Substitutions in a minibinder against dephospho-CoA kinase

The target is dephospho-CoA kinase.

Target sequence: MLHEKLKVIGLTGGSGAGKGEVSLCFLSHGIKSLDTDKVSRYVCEPGKPCLAELAEEFGSQIIKPDGTLDRRGLAHLVFNEPDEKLRADKLAALNRITHRHIIAEINDWLKARAEAGDTLAVIDAPQLFESGFDKHCDYIIGVIAEYEVRIRRIVSRDNISHESAEKRLSAQKSDDFFIKNCDFIVYNDGGLEALEGQVDVILEKLNYEG

Starting binder sequence: MSKKEELKMELDQLEDIFENKLKELNKLLKEFEEKGDKEGAQDTRFSIAFFTRLFIQERDDLIASQ

The predicted pose of the binder on its target:
Amino acid sequence: MLHEKLKVIGLTGGSGAGKGEVSLCFLSHGIKSLDTDKVSRYVCEPGKPCLAELAEEFGSQIIKPDGTLDRRGLAHLVFNEPDEKLRADKLAALNRITHRHIIAEINDWLKARAEAGDTLAVIDAPQLFESGFDKHCDYIIGVIAEYEVRIRRIVSRDNISHESAEKRLSAQKSDDFFIKNCDFIVYNDGGLEALEGQVDVILEKLNYEG
Amino acid sequence: MSKKEELKMELDQLEDIFENKLKELNKLLKEFEEKGDKEGAQDTRFSIAFFTRLFIQERDDLIASQ
Repeated sequence: MLHEKLKVIGLTGGSGAGKGEVSLCFLSHGIKSLDTDKVSRYVCEPGKPCLAELAEEFGSQIIKPDGTLDRRGLAHLVFNEPDEKLRADKLAALNRITHRHIIAEINDWLKARAEAGDTLAVIDAPQLFESGFDKHCDYIIGVIAEYEVRIRRIVSRDNISHESAEKRLSAQKSDDFFIKNCDFIVYNDGGLEALEGQVDVILEKLNYEG
Repeated sequence: MSKKEELKMELDQLEDIFENKLKELNKLLKEFEEKGDKEGAQDTRFSIAFFTRLFIQERDDLIASQ
């Protein structure tokens, strides 16, 4: 718990489940969210301490001529290292450096929410559990939608084949994982009114006053 | 080939690369969990998170370049 008066909601869910619609419902109640994928990109921008630390650890070749991070080159350097011990060391360093900077940005954002008088804030993280961000949340909401609904949304949104969308979903966590590991579940199979009703119930259970 | 068709082909190719890597990592995670190797499992979870973020960012950059 970073702030005594502020409660932190972790928002997660698989591809095509509609986390963005849930975030919009929270925003309509004045509850702000932070997109952790955008934070991860931000901390590695040119001139940021994270990028400098990564270059110190892995060498300046991970920086493109335009000053941005060569994400594919960094991934190759770490994950295609043939020596198992060295690969493990590189992975540990990569995770330690990036995680520390991402968490620092999240904490700064949460501090700003608390200083503004907010009582709830949302951390939007599709890989909430894998990244360890769940440990910084007071409550976790998992967003679930039916398989065929998710497929249609992914195909339409991401402009990929039906086959590619099916492959993506086959590699993701099951609904049972979210049901077991989240404090609340939002089912996003219906219209906006049904979604808003579920968010209202959650806010009532959290004693949110607006 | 139109720009729209070319973008779709590139997005499907990127999806295939990500899918193959994710399958590899999930297999490795299962192996670590079955052995009770908590450190290996945690490192693999971080790898899954890293590659998922990488895929999203590369996809978004590809779309924005159009």

All structures and outcomes here are computed predictions, and none has been checked by experiment.

F46I, in the binder's second helix, ranked lower than the starting design. F46 had rested against target N95 and S131, whereas isoleucine reached only N95, and binder D43, F50 and F55 also lost contacts. The shorter, branched side chain probably could not span the surface covered by the ring.

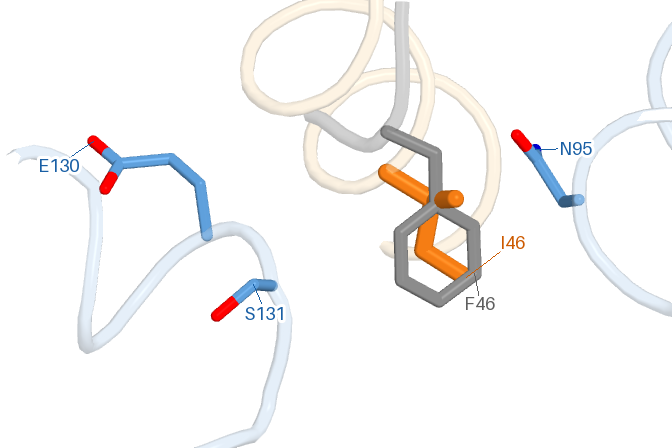
F46I with target N95, E130 and S131, showing the old side chain in gray, the new one in orange and target residues in blue. In every panel, a dashed line is a polar contact in that particular model; the description keeps to bonds found in a majority of the models.

E24I, in the first helix, was expected to enhance affinity greatly and became the current lead. The glutamate had made no lasting contact, but isoleucine lay against target F79, plausibly because a hydrocarbon side chain suits an aromatic neighbor better than a charged one does. Along the same helix, binder L14 and F18 picked up target R72 and A75, and binder E19 formed a salt bridge to target K167, while contacts with target I160, S161 and R168 were lost.

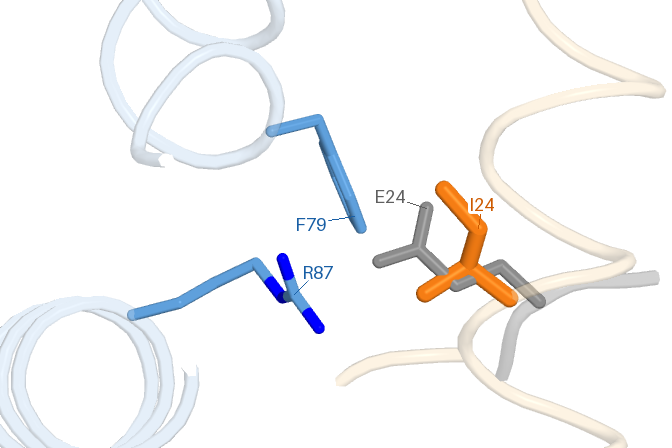
E24I with target F79 and R87, the old binder superimposed on the new pose.

I56Y, in the second helix, ranked below the current lead. Tyrosine made a hydrogen bond to target S15 where isoleucine had no consistent partner, but the new contacts of binder L14, F18 and E19 disappeared. Accommodating the larger ring may have cost more than the bond returned.

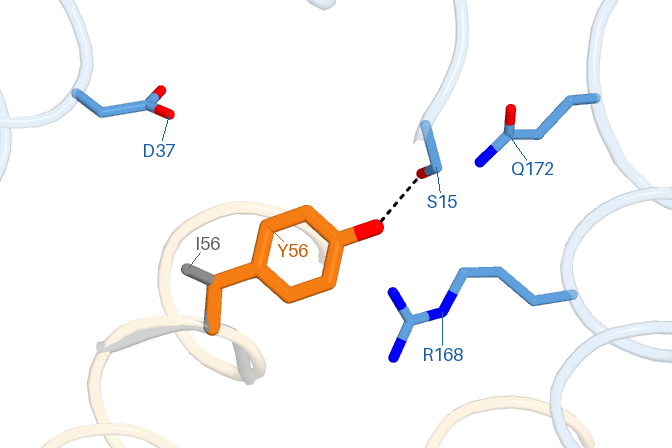
I56Y with target S15, D37, R168 and Q172.

L54V was predicted to reduce affinity. Leucine had leaned on target R71, and valine, a carbon shorter, no longer held that contact. The binder settled differently, its first helix gaining target E84, R87 and A88 while losing contacts with R72, A75 and K167. Reaching R71 from this second-helix position may help fix the binder's orientation.

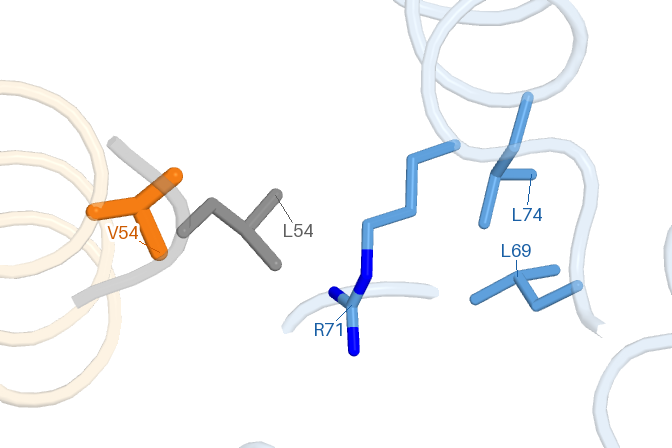
L54V with target L69, R71 and L74.

The L11R mutant ranked much lower. This first-helix leucine had only grazed target D158 and N159; arginine hydrogen-bonded to the D158 backbone and lay against N159. Binder D12 and E15 regained their starting contacts with target S161 and I160, while L14, F18 and E19 lost those acquired with E24I. The arginine seems to have drawn the helix back toward its earlier, less favorable arrangement.

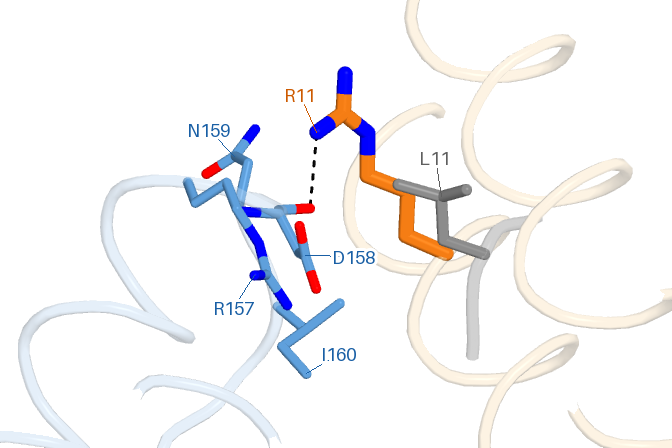
L11R with target R157, D158, N159 and I160.

F46I, now on the E24I background, was expected to reduce affinity sharply. Here F46 covered target N95, H99 and S131 and shared a backbone hydrogen bond with E130. Isoleucine again kept only N95, and target L91 exchanged binder L25 for F51. The ring had more contacts to lose in this background, which may explain the larger penalty.

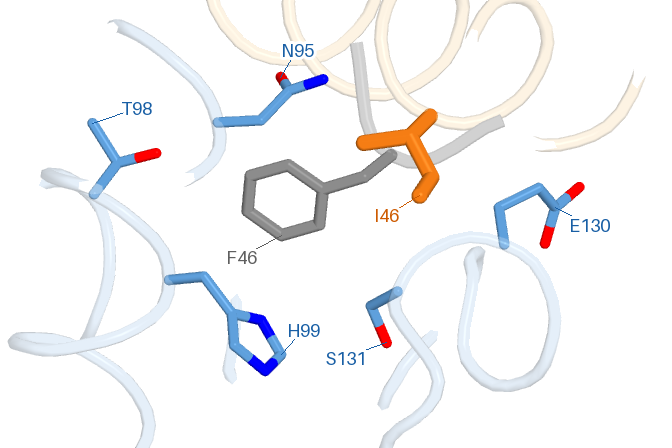
F46I with target N95, T98, H99, E130 and S131.

With F50T, the ranking fell steeply. The phenylalanine, a turn further along the second helix, had nestled among target L74, L94 and T98. Threonine retained L94 and added a hydrogen bond to target N95, but binder L14, F18 and E19 again lost their contacts. A small polar side chain probably left this largely hydrophobic patch underfilled.

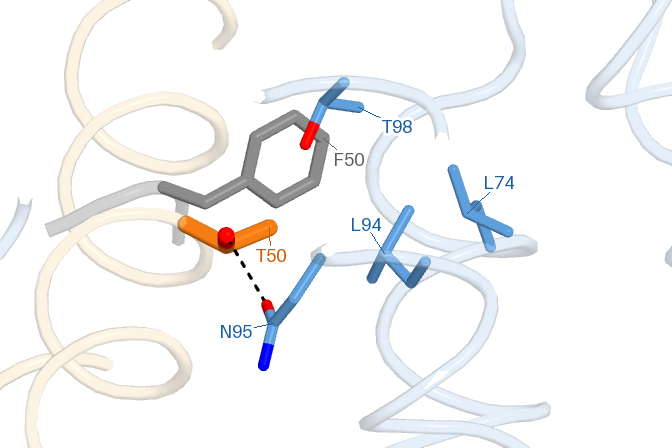
F50T with target L74, L94, N95 and T98.

S47M also ranked far below the current lead. Serine, beside F46, had hydrogen-bonded to target N95. Methionine touched both L91 and N95 of the target but gave up that bond, and the backbone bond from binder D43 to N95 went too, along with the L14 and F18 contacts. The helices may approach too closely here for a long side chain.

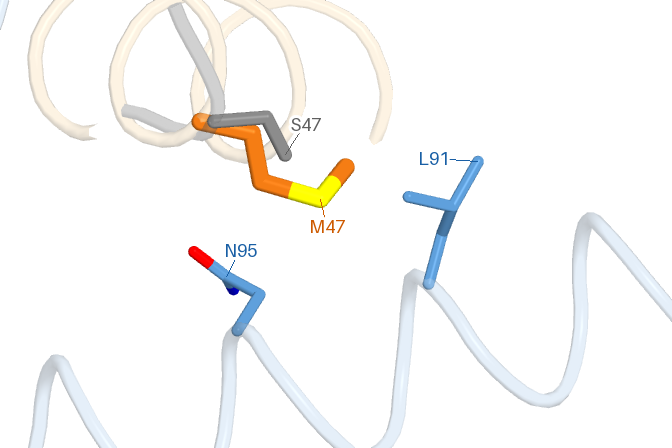
S47M with target L91 and N95.

F46Y ranked higher and was carried forward with E24I as the current lead. Tyrosine preserved the ring's contacts with target N95, H99 and S131 and the backbone bond to E130, while adding hydrogen bonds to T98 and the H99 backbone. Binder E58 also gained target R71. Taken with the isoleucine mutants, this suggested that the site suits an aromatic ring and has polar partners available for a hydroxyl at its tip.

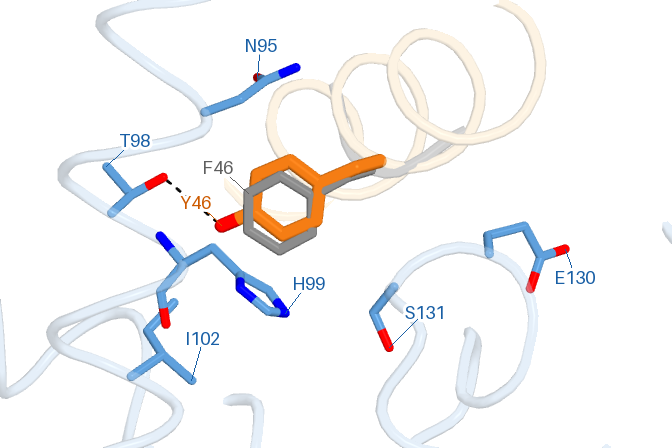
F46Y with target N95, T98, H99, I102, E130 and S131.

R53Q left the ranking essentially unchanged and was not kept. From the second helix, arginine had formed a salt bridge with target D37 and a hydrogen bond with Q127; glutamine simply lay against D37. Those polar interactions apparently contributed little net benefit, perhaps because water competes well for them.

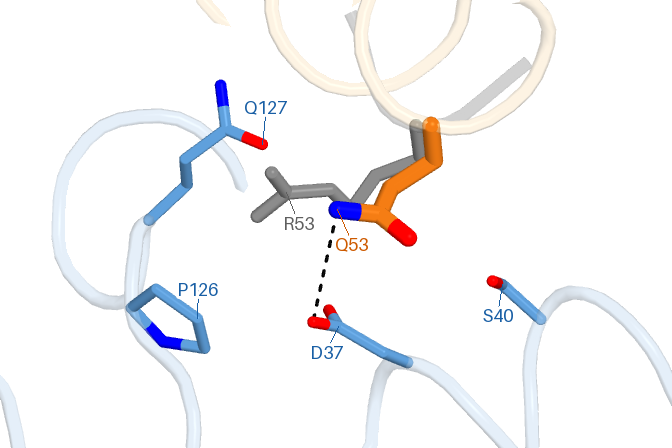
R53Q with target D37, S40, P126 and Q127.

K21N was expected to enhance affinity, and it joined E24I and F46Y in the current lead. Both lysine and asparagine touched target F79 from the first helix, so the local contacts did not explain the gain. Elsewhere, binder E10 formed a salt bridge with target R72 and binder F51 reached target V78, while binder Q57 lost a backbone bond to target R41. The smaller, neutral residue may have let the helices sit a little differently.

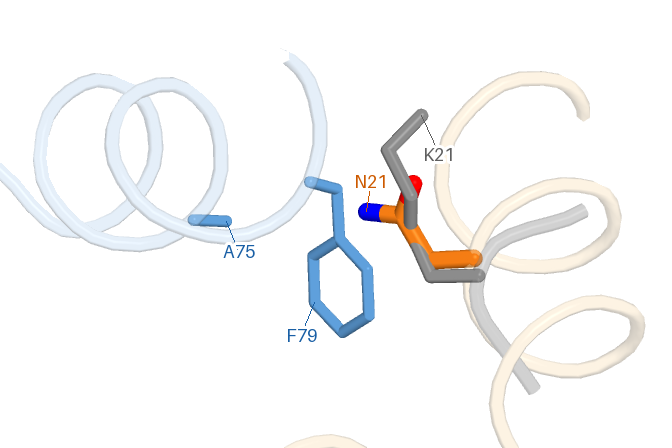
K21N with target A75 and F79.

The charge reversal E10K ranked about level with the current lead and was not adopted. Lysine abandoned the glutamate's salt bridge to target R72, and binder E58 lost its own bridge to R72 and a contact with target R71. Ion pairs to R72 therefore looked dispensable, and the flexible lysine could presumably turn toward solvent.

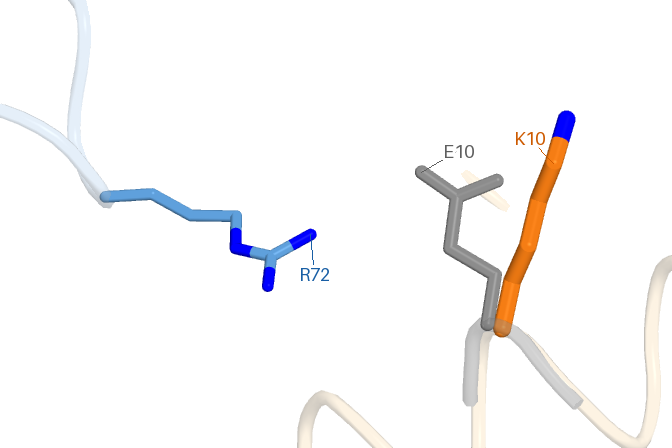
E10K with target R72.

For F51Y, the prediction was a large reduction in affinity. F51, in the second helix, had occupied a hydrophobic pocket formed by target A75, V78, F79, L91 and L94. Tyrosine kept only A75 and F79. Binder F50 traded target L74 for I102, and binder I24 lost target F79. Unlike at position 46, the added hydroxyl found no hydrogen-bond partner on the target, and the cost of burying it probably displaced the ring.

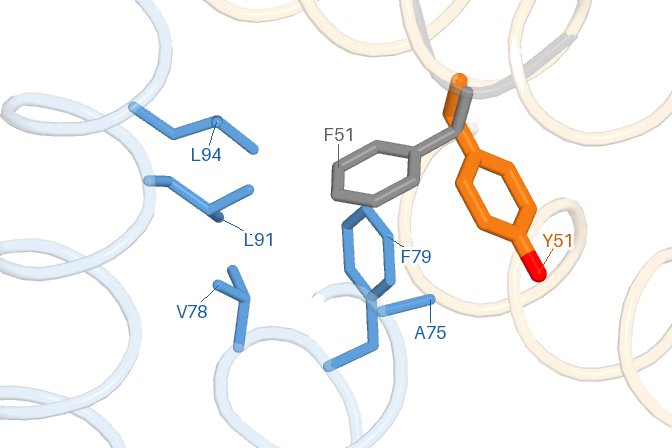
F51Y with target A75, V78, F79, L91 and L94.

Q42H ranked lower than the current lead. Glutamine, early in the second helix, had hydrogen-bonded to the backbone of target E130, whereas histidine only brushed E130 and G132. Binder R45 and Y46 also lost their interactions with E130, and binder R53 its bond to target Q127. The stiffer ring probably could not place a donor where the flexible amide had, loosening this stretch of helix.

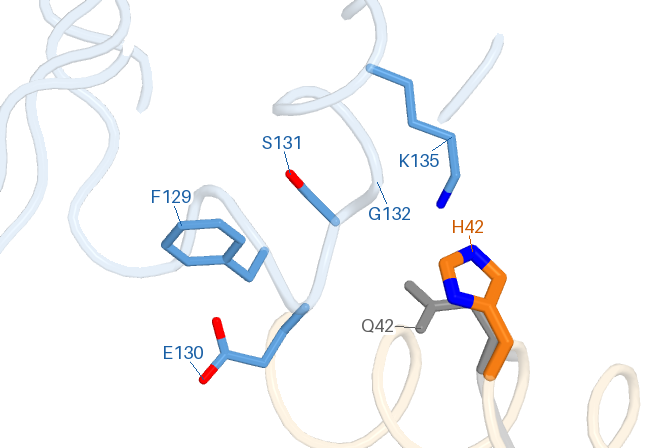
Q42H with target F129, E130, S131, G132 and K135.

F50T, made on the lead carrying K21N+E24I+F46Y, was again expected to reduce affinity, though less severely than before. Threonine held target L94 but lost L74 and T98, this time without bonding to N95. Binder Q57 regained its backbone bond to target R41, while E10, R53 and E58 each lost an interaction. Both backgrounds thus pointed to a need for hydrophobic bulk here.

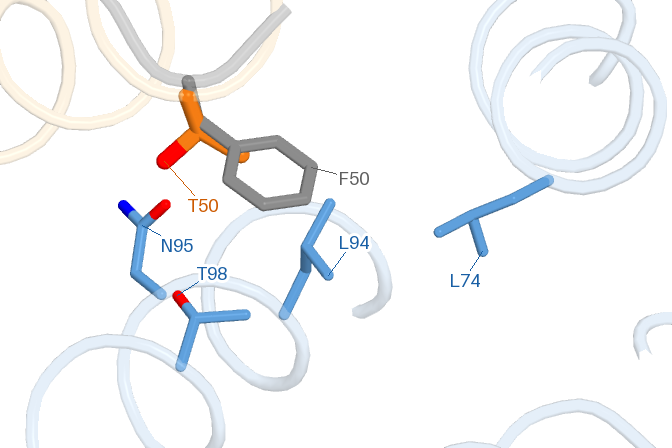
F50T with target L74, L94, N95 and T98.

The L54Q mutant ranked lower. Glutamine stayed against target R71 and even hydrogen-bonded to it, but binder E10 and L14 lost target R72, and binder F50 lost target L74. Considered alongside valine, this suggested that touching R71 was not enough: leucine's combination of length and nonpolar surface probably fitted the arginine's aliphatic stem best.

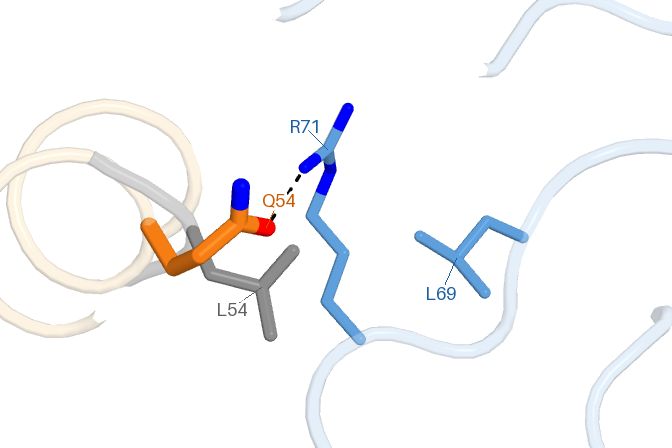
L54Q with target L69 and R71.

L14V made no appreciable difference to the ranking, so leucine stayed. Valine still touched target R72 from the first helix, and binder I17 joined it there, although binder F50 and F51 lost target L74 and V78, respectively. This position appeared to tolerate a smaller hydrophobic residue.

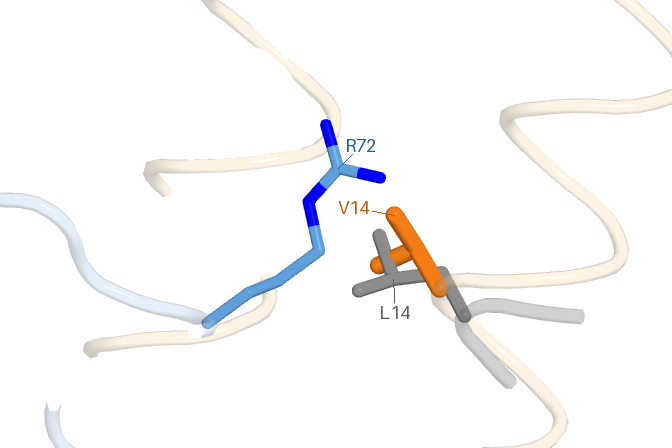
L14V with target R72.

The best design overall was K21N+E24I+F46Y, which ranked far above the starting binder and had a confidently predicted interface.

Final binder sequence: MSKKEELKMELDQLEDIFENNLKILNKLLKEFEEKGDKEGAQDTRYSIAFFTRLFIQERDDLIASQ

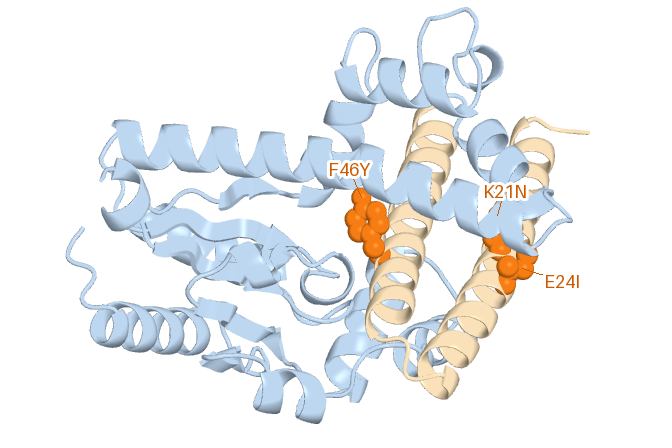
The final complex, with the target in pale blue, the binder in pale orange and the side chains that differ from the start as orange spheres.

For this target, the predictions favor a hydrophobic center supplied mainly by the binder's second helix. That means phenylalanine at position 50 against target L74, L94 and T98, and at position 51 in the pocket lined by target A75, V78, F79, L91 and L94. From the first helix, they favor a nonpolar residue such as isoleucine at position 24 against target F79, with asparagine preferred to lysine at 21. Around that center, they favor tyrosine at binder position 46 to bond with target T98 and H99, a small polar serine at 47 for target N95, glutamine at 42 for the target E130 backbone, and leucine at 54 beside target R71.

The charges at binder positions 10 and 53 and the exact size at 14 appear to matter little. The predictions argue against losing the rings at 46 or 50, adding a hydroxyl at 51, crowding 47, or shortening or adding polarity at 54. They also disfavor arginine at 11 and tyrosine at 56, where a new hydrogen bond came at the expense of contacts elsewhere.